Student: The target is a DUF4046 domain-containing protein from Bacillus.

Target sequence: MQIKAITIEEIYQEILDGKRIRFPPNTWKLDKNNEMAKRVTRYLVTNILNWNEEEIKQNWNNALIAKYRLRGVLKHKYENSPYGMINDLYPNRFKEWEFKMTPLNFWTKKKPYNY

Starting minibinder: HHFLLKMSEADLTIYFLALAAKEQGLDKMPGDEDDDGKKDALSEATLNRVQNNVKEVLAIKKALQ

Predicted structure:
Amino acid sequence: MQIKAITIEEIYQEILDGKRIRFPPNTWKLDKNNEMAKRVTRYLVTNILNWNEEEIKQNWNNALIAKYRLRGVLKHKYENSPYGMINDLYPNRFKEWEFKMTPLNFWTKKKPYNY
Amino acid sequence: HHFLLKMSEADLTIYFLALAAKEQGLDKMPGDEDDDGKKDALSEATLNRVQNNVKEVLAIKKALQ
């Protein structure tokens, strides 16, 4: 019996190729210390997109993450914050306001906001 | 089962989750929101078995190194 390769990156690639419908249920619930989440995020940014820091700041947003089938990660691990997701992968490399601004993100709850 | 001994804890976890999902027919449900629906979730008992299987393999790996 042939067991298919079993890394989270390989499962993710199968999803992107249309060979697998979804990540297994509860994947993100059992992901300790966001290790799987960071691995798929790194795979997307480096192996799929091959983006440098400027490209990340210009293009990394909710729509992009959903397009590449990581909406579940964003929801379950990062409170729907693209900044939280990329900052976990590359700590202290970006400030949230360096990302291409949208009206919703300009006054995020992640900044000091004394209103 | 020797290939399991070469896998990281994270990879073992996803391996056993994928098997459990396939056994219950949940691997055919579409969409990333499938991770949090009641009909799309594995039972607590199943999740405990997944985690126990991972722990068992890790214990064997430790004993063999």
């Amino acid at each position: 019996m042939q067991i298919k390769a079993i890394t989270i990156e390989e499962i993710y690639q199968e999803i992107l190729d249309g060979k697998r419908i979804r990540f297994p249920p509860n994947t993100w619930k059992l992901d300790k210390n966001n290790e799987m989440a960071k691995r798929v995020t790194r795979y997307l940014v480096t192996n799929i997109l091959n983006w440098n820091e400027e490209e990340i700041k210009q293009n990394w947003n909710n729509a992009l993450i959903a397009k590449y089938r990581l909406r579940g990660v964003l929801k379950h691990k990062y409170e729907n914050s693209p900044y939280g997701m990329i900052n976990d992968l590359y700590p202290n490399r970006f400030k949230e306001w360096e990302f291409k601004m949208t009206p919703l993100n300009f006054w995020t709850k992640k900044k000091p906001y004394n209103y | 089962h020797h290939f399991l001994l070469k896998m990281s804890e994270a990879d073992l976890t996803i391996y056993f989750l994928a098997l459990a999902a396939k056994e219950q027919g949940l691997d055919k449900m579409p969409g990333d929101e499938d991770d949090d629906g009641k009909k799309d979730a594995l039972s607590e008992a199943t999740l405990n078995r997944v985690q126990n299987n991972v722990k068992e393999v890790l214990a064997i790996k430790k004993a063999l190194q």

All structures and binding effects here are computed, and would need experiments to confirm them.

What happens when the binder takes Glu33 to Asp and Asp40 to Tyr?

Tutor: Predicted affinity rises. In the binder's loop, Glu33 only grazes target Arg71, whereas the shorter Asp forms a salt bridge with target Arg69. Position 40 stays marginal, while binder Leu26 and Met29 gain backbone hydrogen bonds to target Arg22. Neither change can take sole credit, and both carry forward in the new parent.

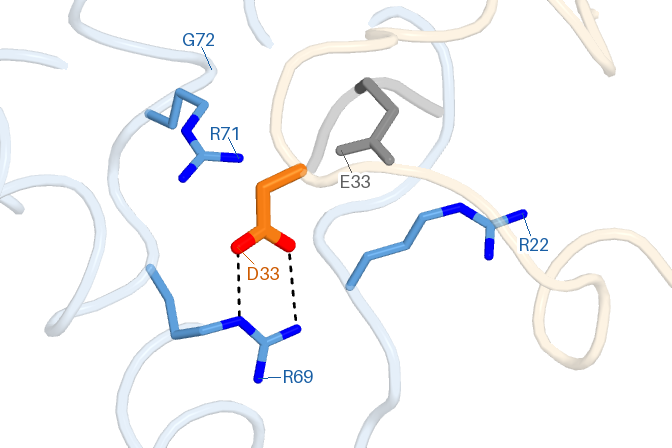
Glu33 to Asp, with the old side chain gray, the new one orange and target residues, including Arg69 and Arg71, blue. Dashes in these pictures mark polar contacts in a single prediction; the description keeps to bonds found in a majority of the models.

Student: What about Asp11 to Gly with Tyr40 to Phe?

Tutor: That gives a large predicted loss. Asp11, in the binder's second helix, rests against target Thr7 and pairs with target Arg39. Glycine does neither and may also loosen the helix. Position 40 remains peripheral, so position 11 is the likelier cause.

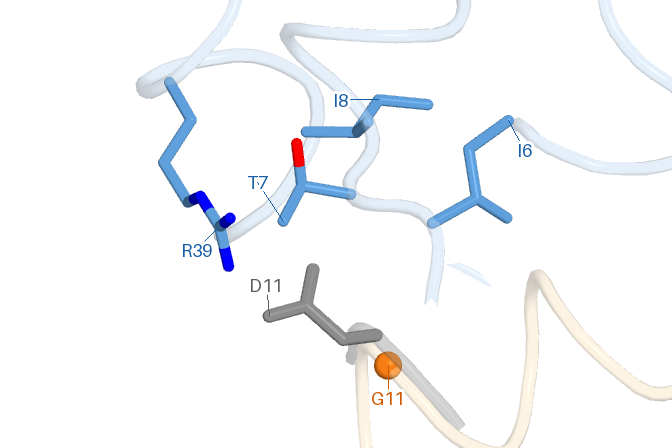
Asp11 to Gly, near target Thr7 and Arg39.

Student: And Asp11 to Asn with Asp36 to Ser?

Tutor: It ranks about level, so the parent stays. Asn11 keeps the contact with target Thr7 and hydrogen-bonds to target Arg39, suggesting that a neutral polar group can serve. Binder Asp36 hydrogen-bonds to the target backbone from Asn26 to Lys29. Serine gives up that network, though new contacts from neighboring loop residues may compensate.

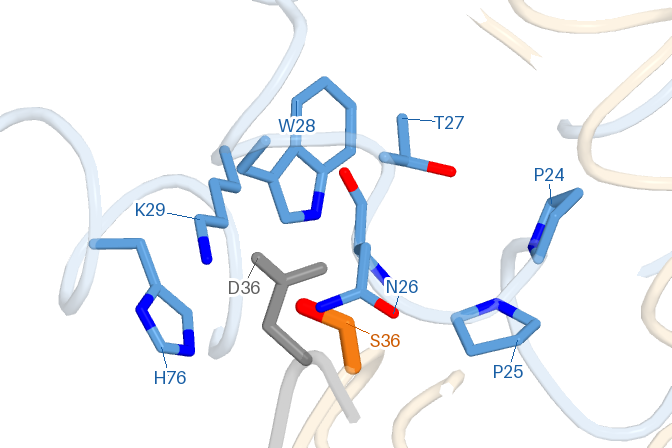
Asp36 to Ser, with target Asn26 through Lys29 and His76.

Student: How does Ile14 to Gln with Leu26 to Val fare?

Tutor: It is predicted to bind much more weakly. Ile14, in the second helix, sits in a largely nonpolar target patch of Ile8, Ile11, Pro24, Thr27 and Met36. Glutamine loses the last two, and its amide probably suits those surroundings poorly. Val26 keeps leucine's contacts, but could still contribute.

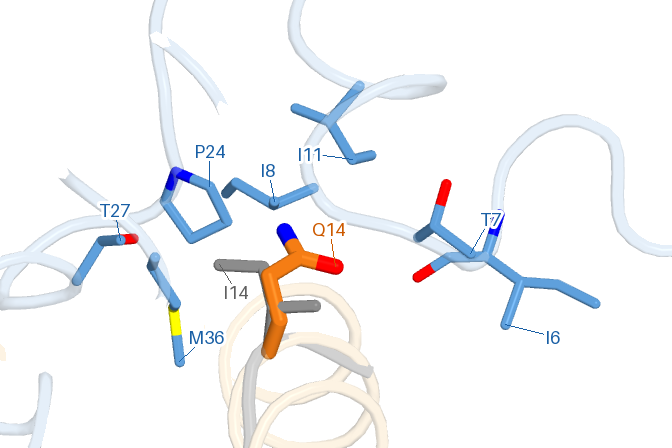
Ile14 to Gln, among target Ile8, Ile11, Pro24, Thr27 and Met36.

Student: What comes of Leu17 to Ser and Met29 to Thr?

Tutor: Predicted affinity falls sharply. Leu17, a helical turn beyond Ile14, leans on target Leu30, which the small, polar serine hardly reaches. Binder Ile14 also loses target Ile11 and Pro24. Thr29 retains the backbone bond to target Arg22, so poorer helix packing is a plausible reason.

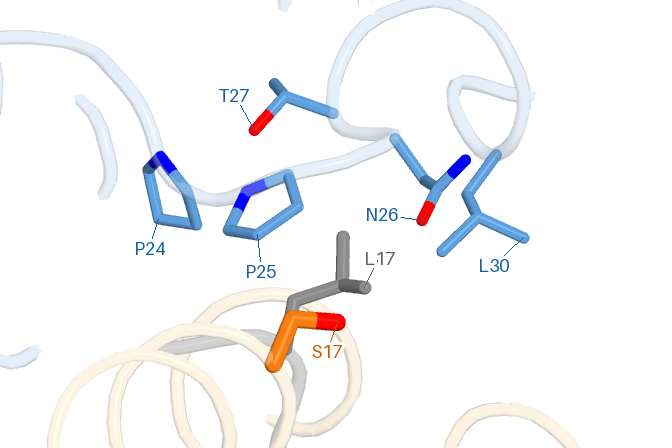
Leu17 to Ser, near target Pro24, Pro25 and Leu30.

Student: And Gly37 to Thr with Glu44 to Tyr?

Tutor: Predicted affinity is essentially unchanged, and neither change is kept. Loop position 37 loses only faint contact with target Pro25 and Asn26. In the third helix, Tyr44 gives up a salt bridge to target Lys29, which therefore looks dispensable.

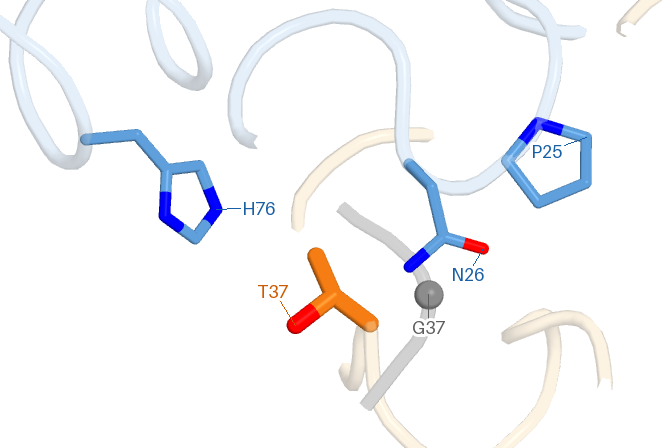
Gly37 to Thr, with target Pro25, Asn26 and His76.

Student: What about Ala10 to Lys and Met29 to Ile?

Tutor: This design ranks far lower. Lys10 adds a salt bridge to target Glu35, but its helix neighbors suffer: Glu9 loses target Lys32, Thr13 loses target Met36 and Ile14 loses target Pro24. The longer side chain may unseat the helix. Ile29 keeps its backbone bond, although its effect cannot be separated.

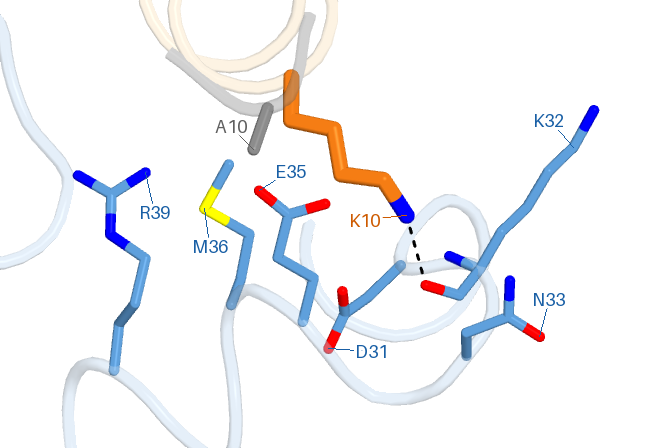
Ala10 to Lys, beside target Lys32, Glu35 and Met36.

Student: How about Asp11 to Leu with Leu47 to Gln?

Tutor: The predicted loss is large. No reliable bound arrangement emerges, so the new contacts are unknown. Leucine cannot replace aspartate's polar link to target Arg39, and glutamine may disturb the third helix where Leu47 meets target Asn26 and Lys29.

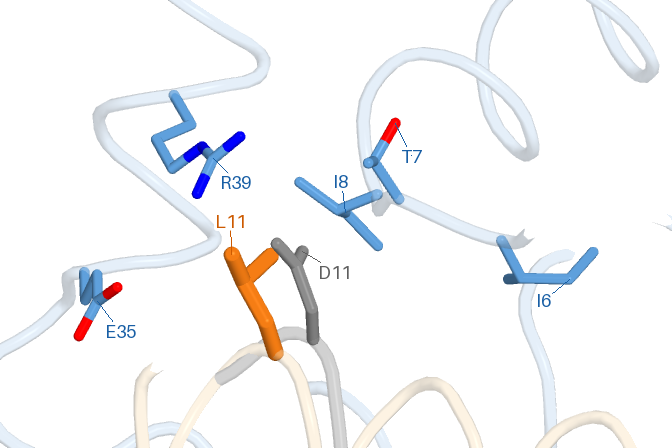
Asp11 to Leu, with target Thr7 and Arg39.

Student: And Leu17 to Pro with Gln51 to Tyr?

Tutor: It ranks far below the parent, and its placement on the target is uncertain. Both original residues touch target Leu30. Proline tends to break helices and may distort the second one, while tyrosine might be too bulky at position 51.

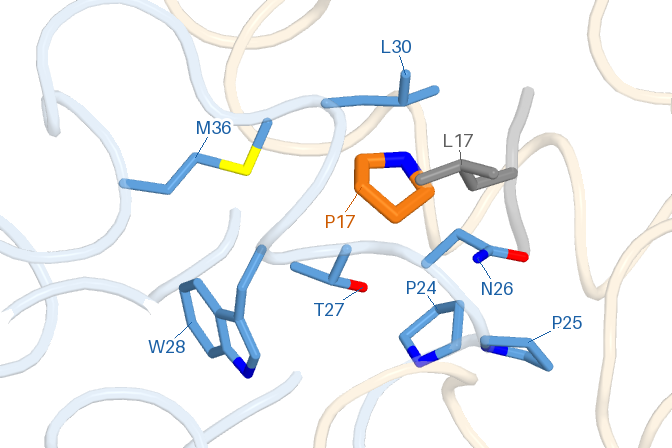
Leu17 to Pro, overlaid on the parent's pose near target Thr27 and Leu30.

Student: What does Ala10 to Lys do alongside Asp11 to Ile?

Tutor: Predicted affinity falls steeply, with no trustworthy model of the complex. In the parent, these positions meet target Glu35, Met36, Thr7 and Arg39. Removing an acid and adding a positive charge near that arginine is plausibly unfavorable.

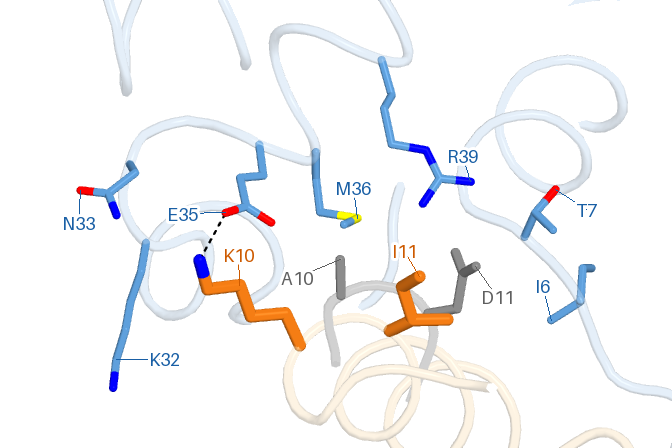
Ala10 to Lys and Asp11 to Ile, with target Glu35, Met36 and Arg39.

Student: And Leu17 to Phe with Asp36 to Ile?

Tutor: Much weaker binding is predicted, and the binder has no dependable position. An aromatic ring may fit poorly where Leu17 meets target Leu30. Isoleucine cannot make aspartate's side-chain hydrogen bonds to the target backbone, but the Ser36 design tolerates losing them, so that alone is an insufficient explanation.

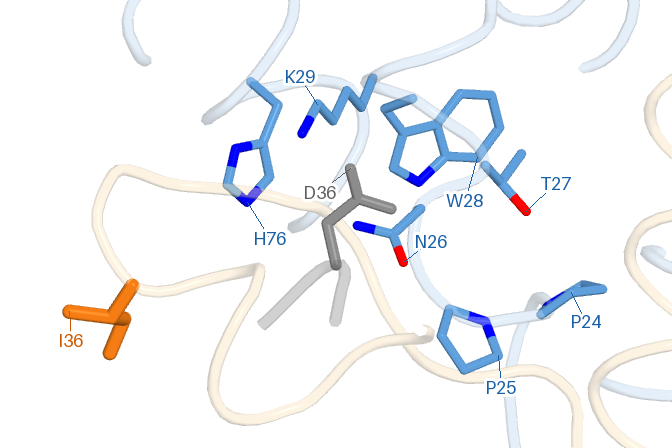
Asp36 to Ile, overlaid on the parent's pose beside target Asn26 through Lys29.

Student: What follows from Leu42 to Glu and Gln51 to Asp?

Tutor: A large predicted loss. Loop position 42 loses its backbone hydrogen bond to target Asn26, and the shorter Asp51, in the third helix, no longer holds against target Leu30. A charge may be unwelcome beside that nonpolar residue, though either change could be responsible.

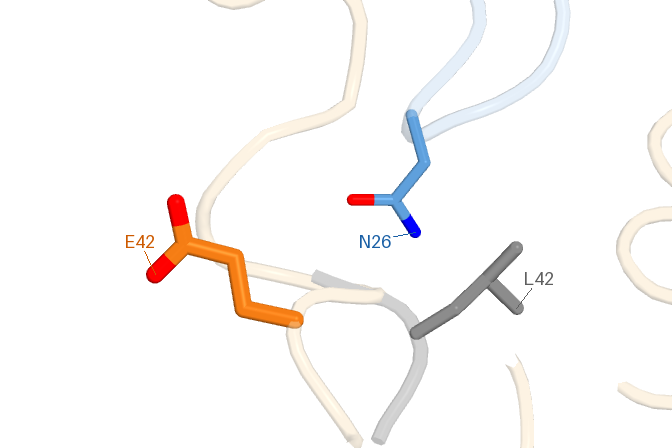
Leu42 to Glu near target Asn26, with the parent overlaid on the new pose.

Student: How does Asp11 to Phe with Asp33 to Asn compare?

Tutor: It ranks much lower, with a complex too uncertain to read. The changes remove the charges that pair with target Arg39 and Arg69. Phenylalanine also offers no side-chain hydrogen bond, which fits the other losses with nonpolar residues at binder position 11.

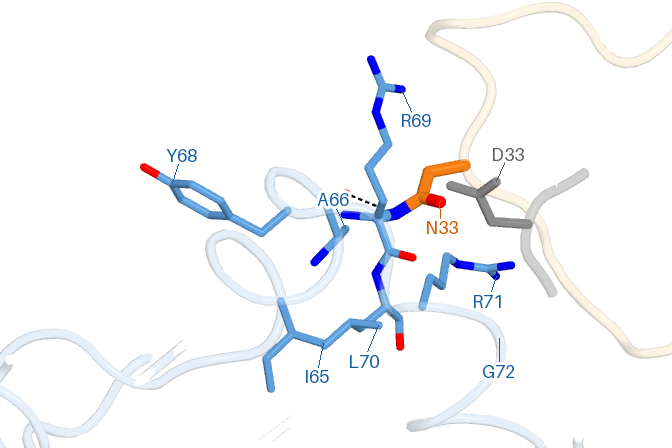
Asp33 to Asn, with target Arg69 and Arg71.

Student: And Lys22 to Arg with Asp33 to Lys?

Tutor: Predicted affinity holds steady, and the parent is retained. Binder Arg22 merely brushes target Gln2, where lysine had no stable contact. Lys33 loses the salt bridge to target Arg69 but makes a backbone hydrogen bond to it, while binder Asp34 takes over the charge pairing. Position 33 apparently need not be acidic when a neighbor can substitute.

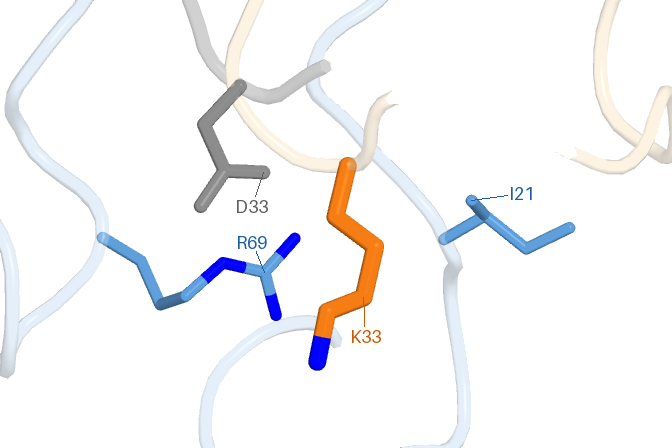
Asp33 to Lys near target Ile21 and Arg69, with the parent overlaid on the new pose.

Student: What about Asp33 to Tyr with Asp34 to Ser?

Tutor: That is predicted to bind more weakly. The two aspartates contact target Arg69, Arg71, Lys75 and His76, whereas their replacements reach only target Arg22. Binder Asp36 also loses its bonds to target Asn26. Removing both acids probably leaves the loop less suited to this positive surface.

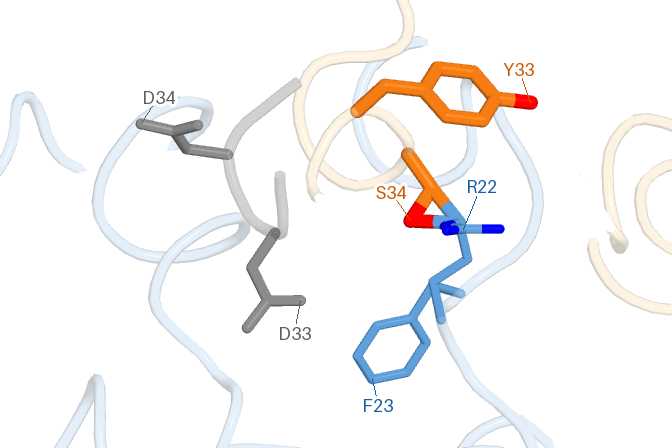
Asp33 to Tyr and Asp34 to Ser near target Arg22 and Phe23, with the parent overlaid on the new pose.

Student: And Asp11 to Ser with Leu26 to Asn?

Tutor: Predicted affinity falls a long way. Ser11 only skims target Thr7 and Arg39, so it may be too short to do what aspartate or asparagine does. Asn26 keeps the backbone bond to target Arg22 but loses leucine's packing against target Pro25, another possible cost.

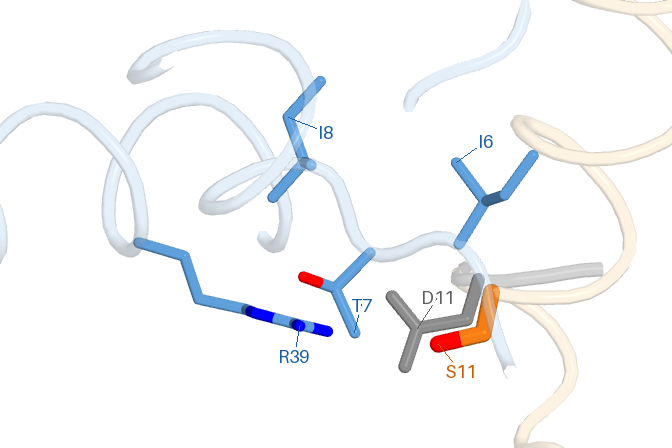
Asp11 to Ser, near target Ile6, Thr7 and Arg39.

Student: How do Leu17 to Met and Met29 to Phe fare?

Tutor: Together they rank far lower. Met17 still meets target Leu30 and adds target Asn26, so its contacts do not explain the result. Phe29 loses the backbone bond to target Arg22, as does binder Leu26, which may indicate a displaced loop.

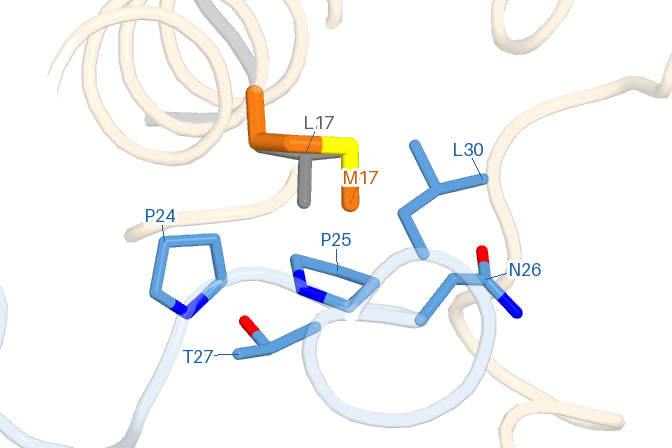
Leu17 to Met, beside target Asn26 and Leu30.

Student: What about Leu26 to Phe with Asp27 to Glu?

Tutor: There is a predicted loss. Phe26 retains target Arg22 and Pro25, and position 27 goes from grazing target Ile21 to a salt bridge with target Arg20. Elsewhere, binder Met7 loses target Ile6, and binder Asp36 loses a backbone bond to target Asn26. These mixed shifts offer no clear cause.

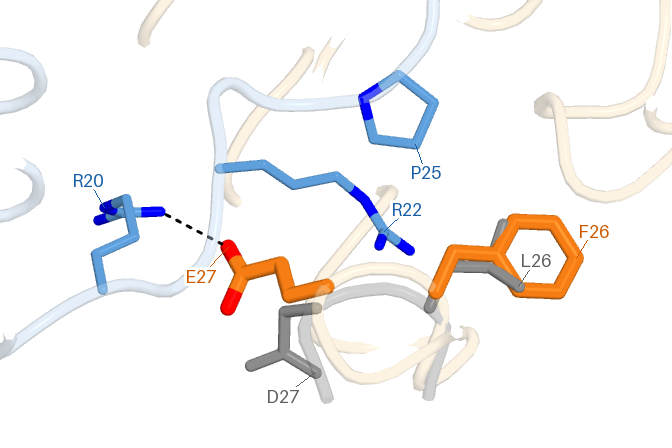
Leu26 to Phe and Asp27 to Glu, with target Arg20, Arg22 and Pro25.

Student: And Thr13 to Ile with Ala41 to Pro?

Tutor: This design is predicted to bind more tightly and becomes the parent. Ile13, in the second helix, touches target Leu30 and Met36 just as threonine does, but lacking a hydroxyl, it probably suits these nonpolar partners better. Pro41 gives up alanine's faint contact with target Asn26 and might stiffen the loop. Either change, or both, could supply the gain.

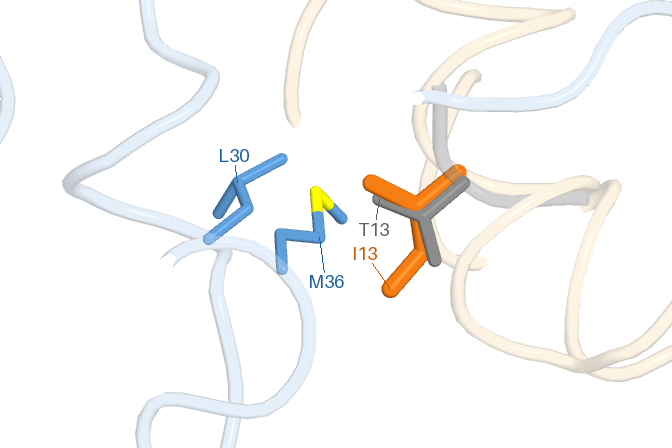
Thr13 to Ile, beside target Leu30 and Met36.

Student: Which design ranks highest overall?

Tutor: That one, which carries Glu33 to Asp, Asp40 to Tyr, Thr13 to Ile and Ala41 to Pro. It ranks higher than the start, and its interface is predicted with confidence.

Final sequence: HHFLLKMSEADLIIYFLALAAKEQGLDKMPGDDDDDGKKYPLSEATLNRVQNNVKEVLAIKKALQ

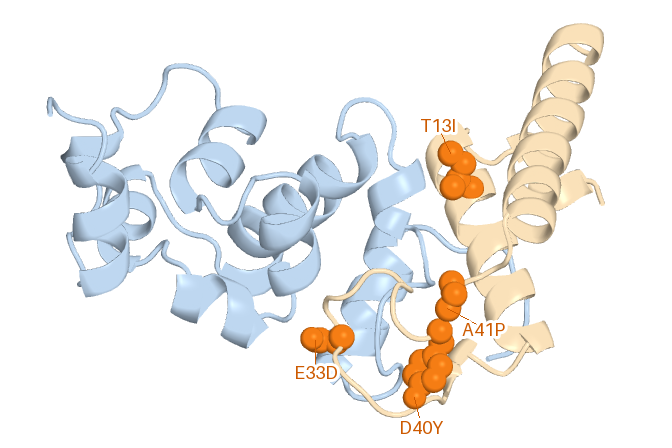
The final complex, with the target pale blue, the binder pale orange and side chains that differ from the start as orange spheres.

Student: What does this target want from a binder?

Tutor: The changes come in pairs, so preferences at single positions are inferences. The predictions favor a second helix with a nonpolar face: small Ala10 against target Met36, Ile13 and Leu17 against target Leu30, and Ile14 in the patch around target Ile8, Ile11 and Pro24. Binder position 11 does best with a polar group that reaches target Arg39, either aspartate or asparagine.

In the loop, they favor an acid at position 33 or 34 facing target Arg69 and Arg71, and keeping Leu26 and Met29, whose backbones bond to target Arg22. Binder Asp36 bonds extensively to the target backbone, although serine appears tolerable. In the third helix, Leu47 and Gln51 are best left against target Asn26 and Leu30.

The predictions argue against nonpolar or very short side chains at binder position 11, lysine at 10, a polar residue at 14, replacing Leu17, and removing the acids at 33 and 34 together. They favor preserving the existing fit over adding a salt bridge at its edge.